A loop isoleucine, touched by both antibody chains at once, marks this site on a DsrE family protein from Thermoplasmatales. The binder is an antibody Fv, numbered sequentially along each chain. All structures and binding effects here are computed, not measured.

Target sequence: MADKALVIISSGEEAREKALTGIMYAVNAVKYKWLDDVRIIFFGPSEKLILSDDDEIRGNIEVIQKAGIIPTACAAIARDEGIEPKLIEMGIKVEYVGSIISSLIKEGYAVLTF

Starting design: VH: QVQLQESGPGLVKPSETLSLTCTVSGGSNTFKTYFWGWIRQPPGKGLEWIGSIYNMRVALYNPSLKSRVTISVDTSKNQFSLKMNSMTAADTAVYYCARLDHTVDYDDSPRSRNYFDYWGQGTLVTVSS VL: QSALTQPPSVSGAPGQRVAISCTGSSANIGSLDSVHWYQQLPRTAPKLLIYGNDKRPSGVPDRFSGSQSGTSASLVITGLQPEDEADYFCQSYHFVNYVQVFGTGTKVTVL

Problem: In the opening round, should I expect light-chain Tyr98Gln to boost binding?

Solution: No, a decline is predicted. In CDR-L3, the tyrosine rests against target Arg39 and Ile70 and hydrogen-bonds to the Ile70 backbone. Glutamine keeps only the Arg39 contact, probably giving up the Ile70 loop with nothing to compensate.

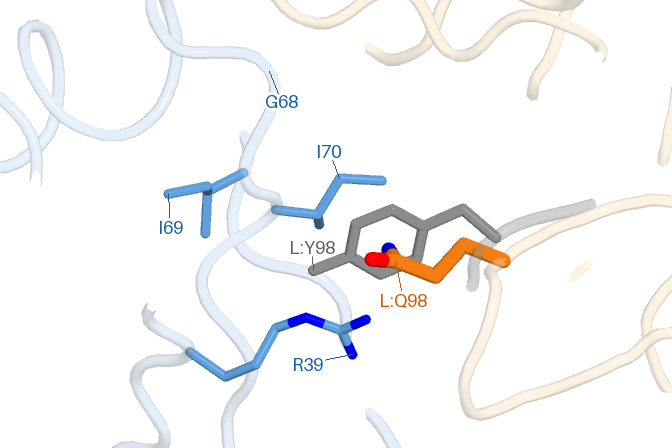
Light-chain Tyr98Gln, with the old side chain gray, the new one orange, and target residues including Arg39 and Ile70 blue. Dashes in these pictures mark polar contacts in a single prediction; the text counts only contacts that most of the models share.

Problem: Is heavy-chain Val58Ile + heavy-chain Tyr106Trp + light-chain Tyr98Trp predicted to strengthen or weaken binding?

Solution: It is predicted to weaken binding greatly, and no reliable complex emerges. Heavy-chain Val58 originally meets target Gln65 and Gly68, while heavy-chain Tyr106 hydrogen-bonds to target Glu84 and the Ala75 backbone. Every swap adds bulk, so crowding is plausible, but none can be blamed individually.

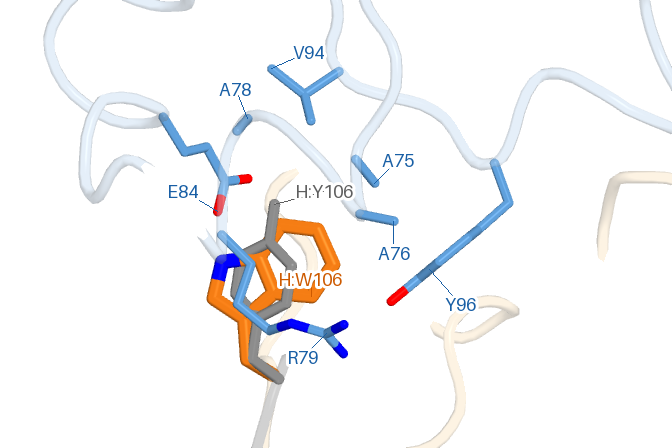
Heavy-chain Tyr106Trp, overlaid on the earlier pose near target Ala75, Arg79 and Glu84.

Problem: Describe the change in predicted affinity from heavy-chain Thr103Asn.

Solution: Predicted affinity falls. This CDR-H3 threonine only grazes target Glu84 and Ile88, and asparagine grazes just Ile88. Contacts also shift in CDR-H2, so the cost may be indirect, perhaps through altered loop shape.

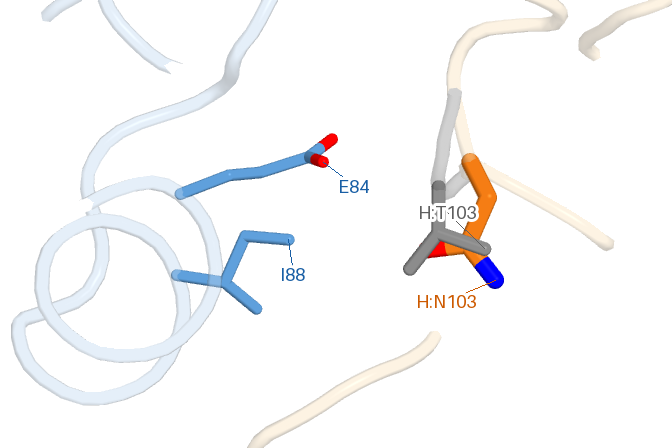
Heavy-chain Thr103Asn beside target Glu84 and Ile88.

Problem: Is complex formation favoured or disfavoured by heavy-chain Thr33Gly?

Solution: Disfavoured, in the model. The CDR-H1 threonine sits against target Ile88 and Glu89, whereas glycine scarcely reaches Ile88. Removing the side chain likely sacrifices packing and loosens the loop.

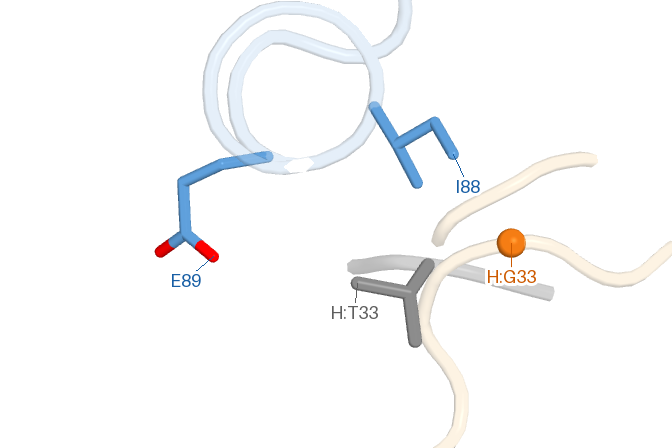
Heavy-chain Thr33Gly beside target Ile88 and Glu89.

Problem: Does light-chain Tyr98Glu give better affinity than the best design so far, still the starting one?

Solution: No, predicted affinity is about equal, and the swap is not kept. Like glutamine, glutamate loses the tyrosine's hold on target Ile70, but it forms a salt bridge with target Arg39. That charge pairing seems to repay the loss.

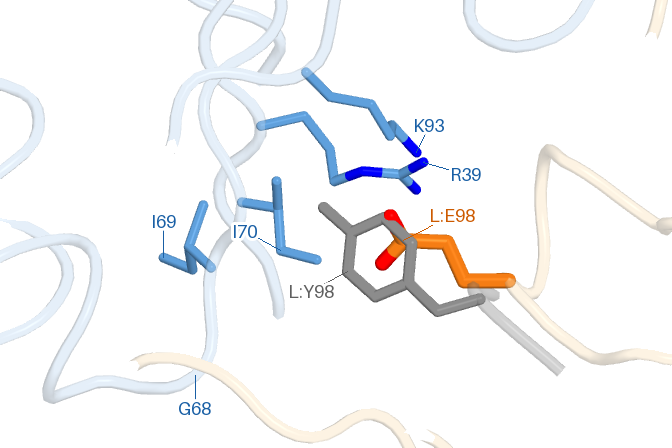
Light-chain Tyr98Glu near target Arg39, Ile70 and Lys93.

Problem: Should I expect heavy-chain Arg111Phe to boost binding?

Solution: Yes, a boost is predicted, making this the best design so far. The CDR-H3 arginine only brushes target Tyr96, and phenylalanine has no lasting target contact. Heavy-chain Tyr54 gains a hydrogen bond to the target Ile92 backbone, but does so in poorer variants too. The contacts leave this gain unexplained.

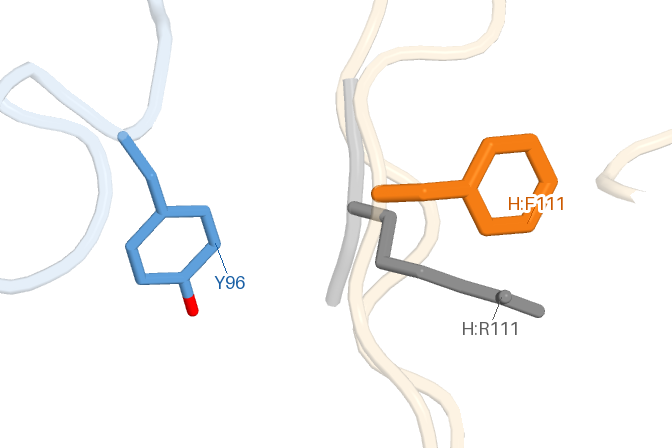
Heavy-chain Arg111Phe near target Tyr96.

Problem: With Arg111Phe carried forward, is heavy-chain Ser112Asn predicted to strengthen or weaken binding?

Solution: It is predicted to weaken binding. The CDR-H3 serine lightly skirts the target from Lys93 to Tyr96, while asparagine finds no steady partner, and heavy-chain Phe35 loses target Lys93. In this setting, the larger side chain apparently cannot settle against the strand.

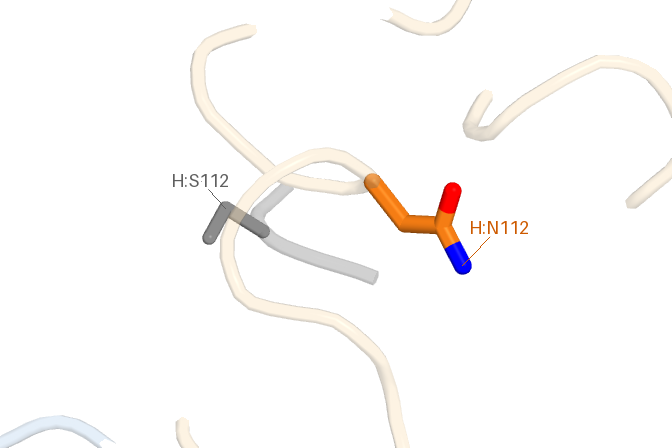
Heavy-chain Ser112Asn, with the old binder overlaid on the new pose and no target residue near enough to draw.

Problem: Describe the change in predicted affinity from heavy-chain Asn55Gln + light-chain Gly30Thr + light-chain Tyr93Val.

Solution: Predicted affinity falls steeply, with no dependable pose. Heavy-chain Asn55 had hydrogen-bonded to the target Glu89 backbone and rested on Gly91. Light-chain Gly30 had grazed target Ser103, and light-chain Tyr93 target Ile70 and Lys93. A longer amide could spoil the backbone bond, though the light-chain swaps might equally distort their loops.

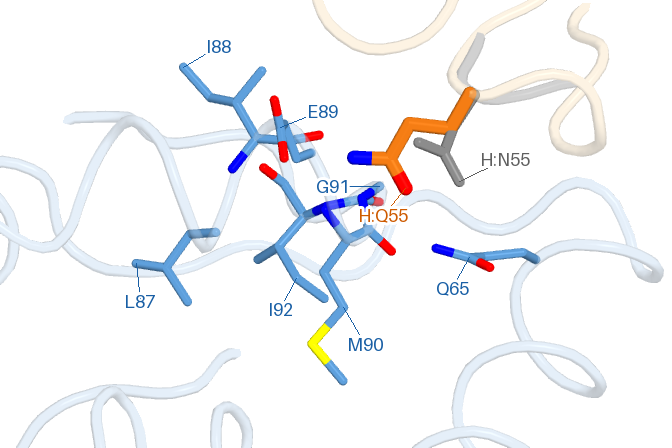
Heavy-chain Asn55Gln, overlaid on the earlier pose near target Ile88, Glu89 and Gly91.

Problem: Is complex formation favoured or disfavoured by heavy-chain Phe35Leu + light-chain Tyr93Asn + light-chain Tyr98Phe?

Solution: Strongly disfavoured, according to the prediction, which cannot place the binder with confidence. The swaps remove the heavy-chain ring lying against target Ile70 and Lys93, a light-chain ring just reaching them, and the light-chain Tyr98 hydroxyl, a likely partner for the Ile70 backbone. Together they may undermine the centre of the interface.

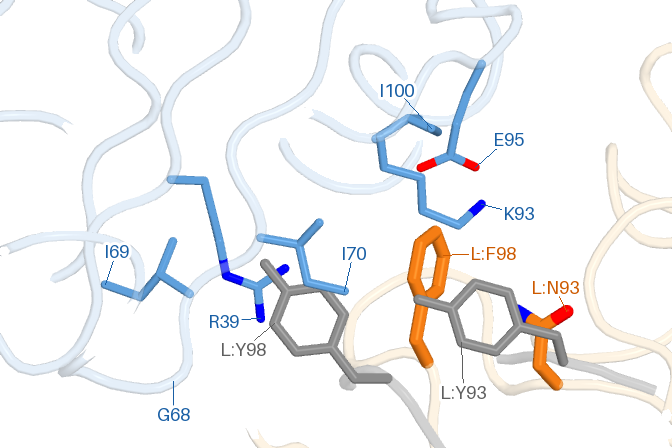
Light-chain Tyr98Phe + Tyr93Asn, overlaid on the earlier pose near target Arg39, Ile70 and Lys93.

Problem: Does light-chain Leu32Asp give better affinity than the best design so far?

Solution: No, predicted affinity is poorer. The CDR-L1 leucine has no stable target contact, while aspartate touches and hydrogen-bonds to target Ser99. The added bond does not explain a decline; stripping water from a charged group may cost more than it returns.

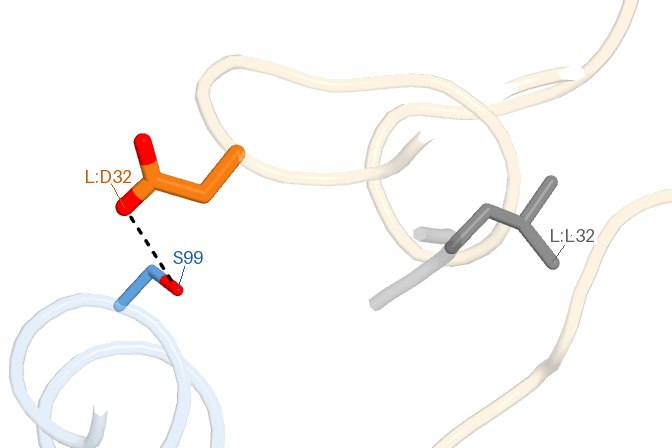
Light-chain Leu32Asp near target Ser99, with the old binder overlaid on the new pose.

Problem: Should I expect heavy-chain His102Ile + light-chain Phe95Met + light-chain Tyr98Met to boost binding?

Solution: No, expect a large decline. Heavy-chain Ile102 keeps target Lys93 but loses Ile88. Light-chain Met95 keeps target Ile100 and gains a backbone hydrogen bond to Arg39, but loses Ser99 and Ser103. Light-chain Met98 lacks the bond to the target Ile70 backbone. Trading rings for aliphatic chains thins these contacts, though each swap's share is unknown.

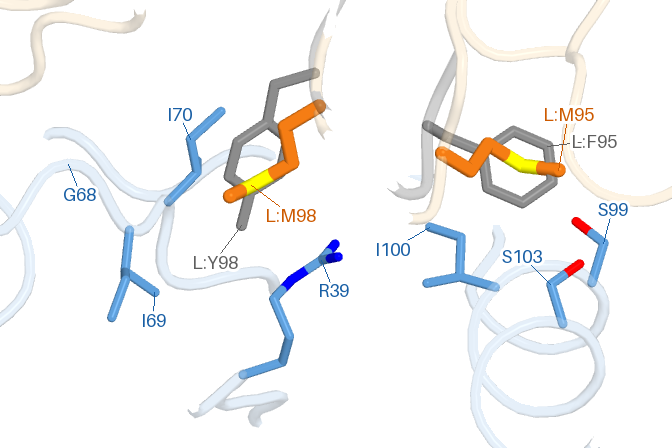
Light-chain Phe95Met + Tyr98Met near target Arg39, Ile70 and Ile100.

Problem: Is heavy-chain Pro110Lys predicted to strengthen or weaken binding?

Solution: It is predicted to weaken binding. The CDR-H3 proline lies against target Tyr96, and lysine makes no lasting contact. Proline probably supplies both a snug surface for the aromatic ring and stiffness for the loop.

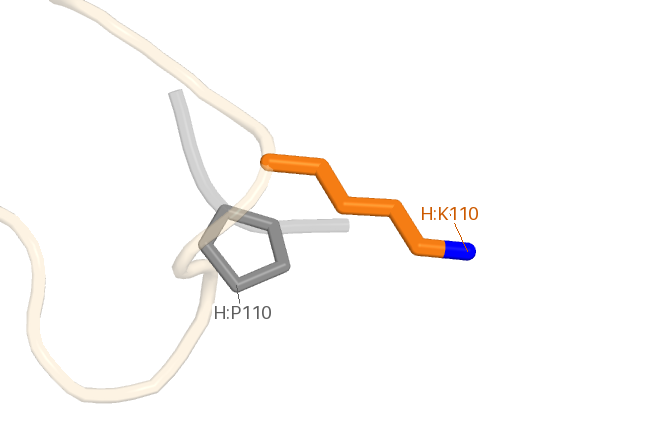
Heavy-chain Pro110Lys, with the old binder overlaid on the new pose and no target residue within drawing range.

Problem: Describe the change in predicted affinity from heavy-chain Val58Ile + heavy-chain Leu60Met + light-chain Phe95Tyr.

Solution: Predicted affinity falls. Heavy-chain Ile58 adds target Gly68 to its Gln65 contact, heavy-chain Met60 stays on target Ile70, and light-chain Tyr95 hydrogen-bonds to target Ser103 instead of packing against it. Heavy-chain Arg57 loses target Glu62, but these modest changes offer no clear cause.

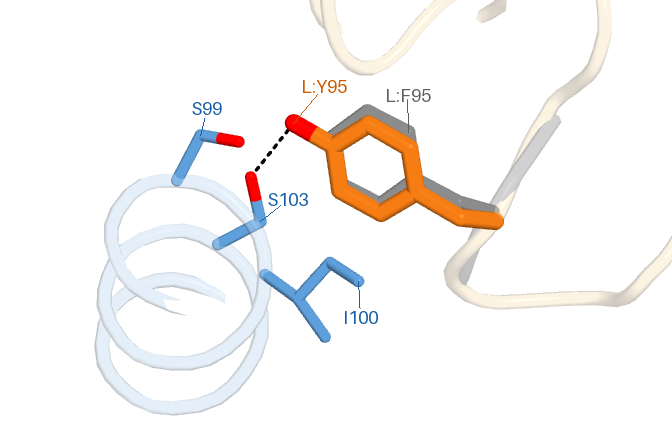
Light-chain Phe95Tyr beside target Ser99, Ile100 and Ser103.

Problem: Is complex formation favoured or disfavoured by heavy-chain Thr30Asp + light-chain Phe95Ile + light-chain Tyr98Glu?

Solution: Favoured, in the model, and all three swaps join the best design so far. Heavy-chain position 30, in CDR-H1, makes no steady target contact either way. Light-chain Ile95 keeps target Ile100 and Ser103 but drops Ser99, and light-chain Glu98 keeps Arg39 while leaving the Ile70 loop. Meanwhile, heavy-chain Lys32 forms a salt bridge with target Glu89, and heavy-chain Tyr54 settles against target Ile70 and Ile92. Tyr98Glu alone was neutral earlier, and no single swap can claim the gain.

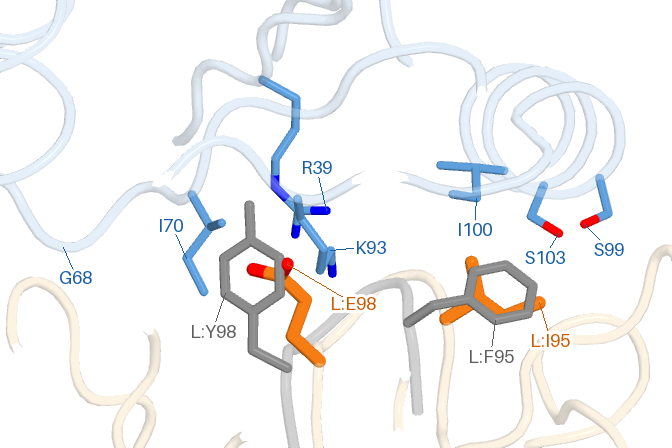
Light-chain Tyr98Glu + Phe95Ile near target Arg39, Lys93, Ile100 and Ser103.

Problem: Does light-chain Val96Leu give better affinity than the best design so far?

Solution: No, predicted affinity is poorer. Both CDR-L3 residues make a backbone hydrogen bond to target Arg39 and nestle against Ser103, Leu104 and Glu107. Unchanged contacts cannot explain the result, though compact valine may fit the helix face better.

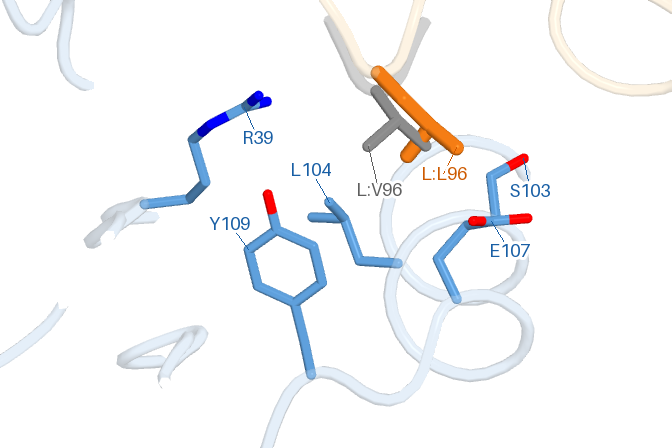
Light-chain Val96Leu among target Arg39, Ser103, Leu104 and Glu107.

Problem: Should I expect heavy-chain Phe35Tyr + heavy-chain Tyr54Arg + light-chain Tyr93Phe to boost binding?

Solution: No, a severe decline is predicted, leaving no trustworthy pose. All three original residues meet target Lys93, light-chain Tyr93 only faintly. Heavy-chain Phe35 and Tyr54 also cover target Ile70, and Tyr54 hydrogen-bonds to the Ile92 backbone. Arginine could repel the lysine, or a new hydroxyl could crowd the site; this round cannot separate the causes.

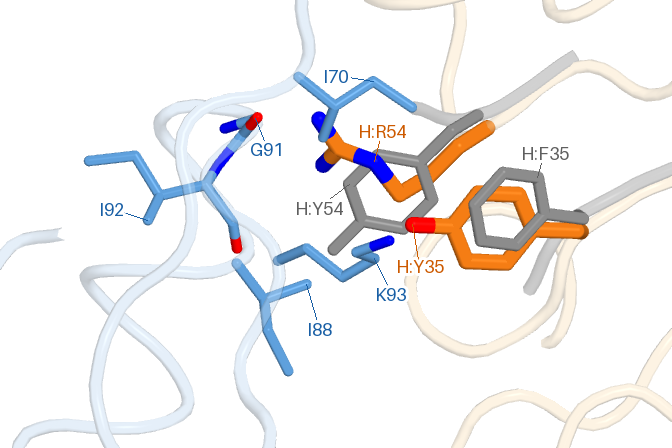
Heavy-chain Tyr54Arg + Phe35Tyr, overlaid on the earlier pose near target Ile70, Ile92 and Lys93.

Problem: On the present best design so far, is heavy-chain Ser112Asn predicted to strengthen or weaken binding?

Solution: It is predicted to strengthen binding, and the swap is kept. Serine now has no steady target contact, whereas asparagine reaches target Glu95 and Tyr96 and hydrogen-bonds to the Tyr96 backbone. The same swap fared worse earlier, so the intervening swaps presumably shift the pose enough for the amide to find a partner.

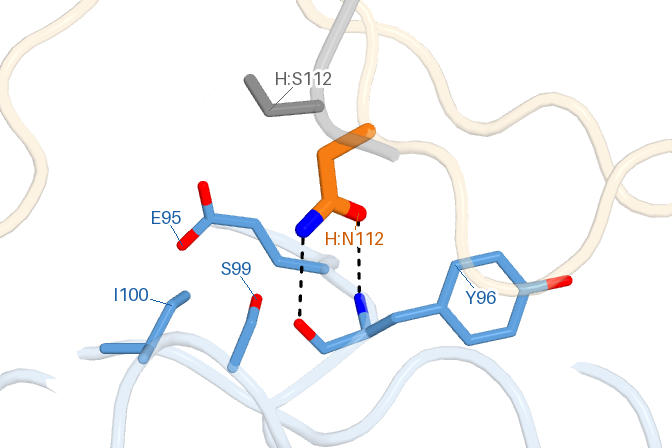
Heavy-chain Ser112Asn beside target Glu95 and Tyr96.

This is the best design overall, with a confidently modelled interface and far better predicted binding than the start. It carries heavy-chain Thr30Asp + Arg111Phe + Ser112Asn and light-chain Phe95Ile + Tyr98Glu.

Final design: VH: QVQLQESGPGLVKPSETLSLTCTVSGGSNDFKTYFWGWIRQPPGKGLEWIGSIYNMRVALYNPSLKSRVTISVDTSKNQFSLKMNSMTAADTAVYYCARLDHTVDYDDSPFNRNYFDYWGQGTLVTVSS VL: QSALTQPPSVSGAPGQRVAISCTGSSANIGSLDSVHWYQQLPRTAPKLLIYGNDKRPSGVPDRFSGSQSGTSASLVITGLQPEDEADYFCQSYHIVNEVQVFGTGTKVTVL

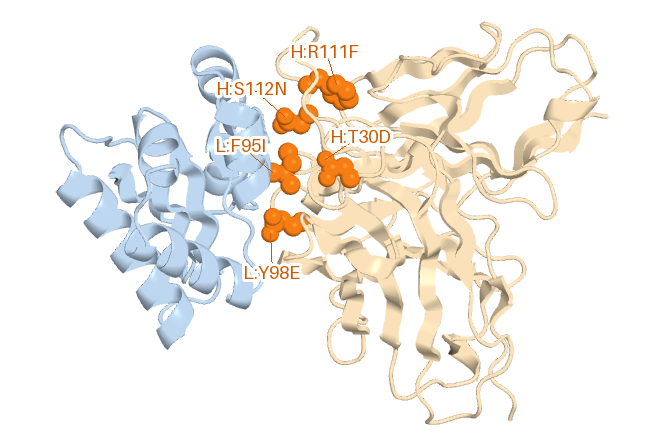
The final complex, with the target pale blue, the binder pale orange, and side chains that differ from the start as orange spheres.

The predictions favour aromatic cover over target Ile70 and Lys93, supplied by heavy-chain Phe35 and Tyr54, although neither was swapped alone. Heavy-chain Tyr106, likewise never swapped alone, holds target Ala75, Arg79 and Glu84. Target Tyr96 suits proline at heavy-chain 110 and, given the accompanying swaps, asparagine at heavy-chain 112.

The target helix from Ile100 to Glu107 accepts branched hydrophobic side chains, isoleucine at light-chain 95 and valine at 96. Light-chain 98 does best with either tyrosine reaching the target Ile70 backbone or glutamate, which in the final model forms salt bridges with target Arg39 and Lys93. Heavy-chain Lys32 similarly complements target Glu89. Phenylalanine is favoured over arginine at heavy-chain 111, despite lacking steady contact.

The predictions argue against replacing several central rings at once, and against losing the threonines at heavy-chain 33 and 103 to glycine and asparagine. They also disfavour lysine at heavy-chain 110, aspartate at light-chain 32, leucine at light-chain 96 and glutamine at light-chain 98.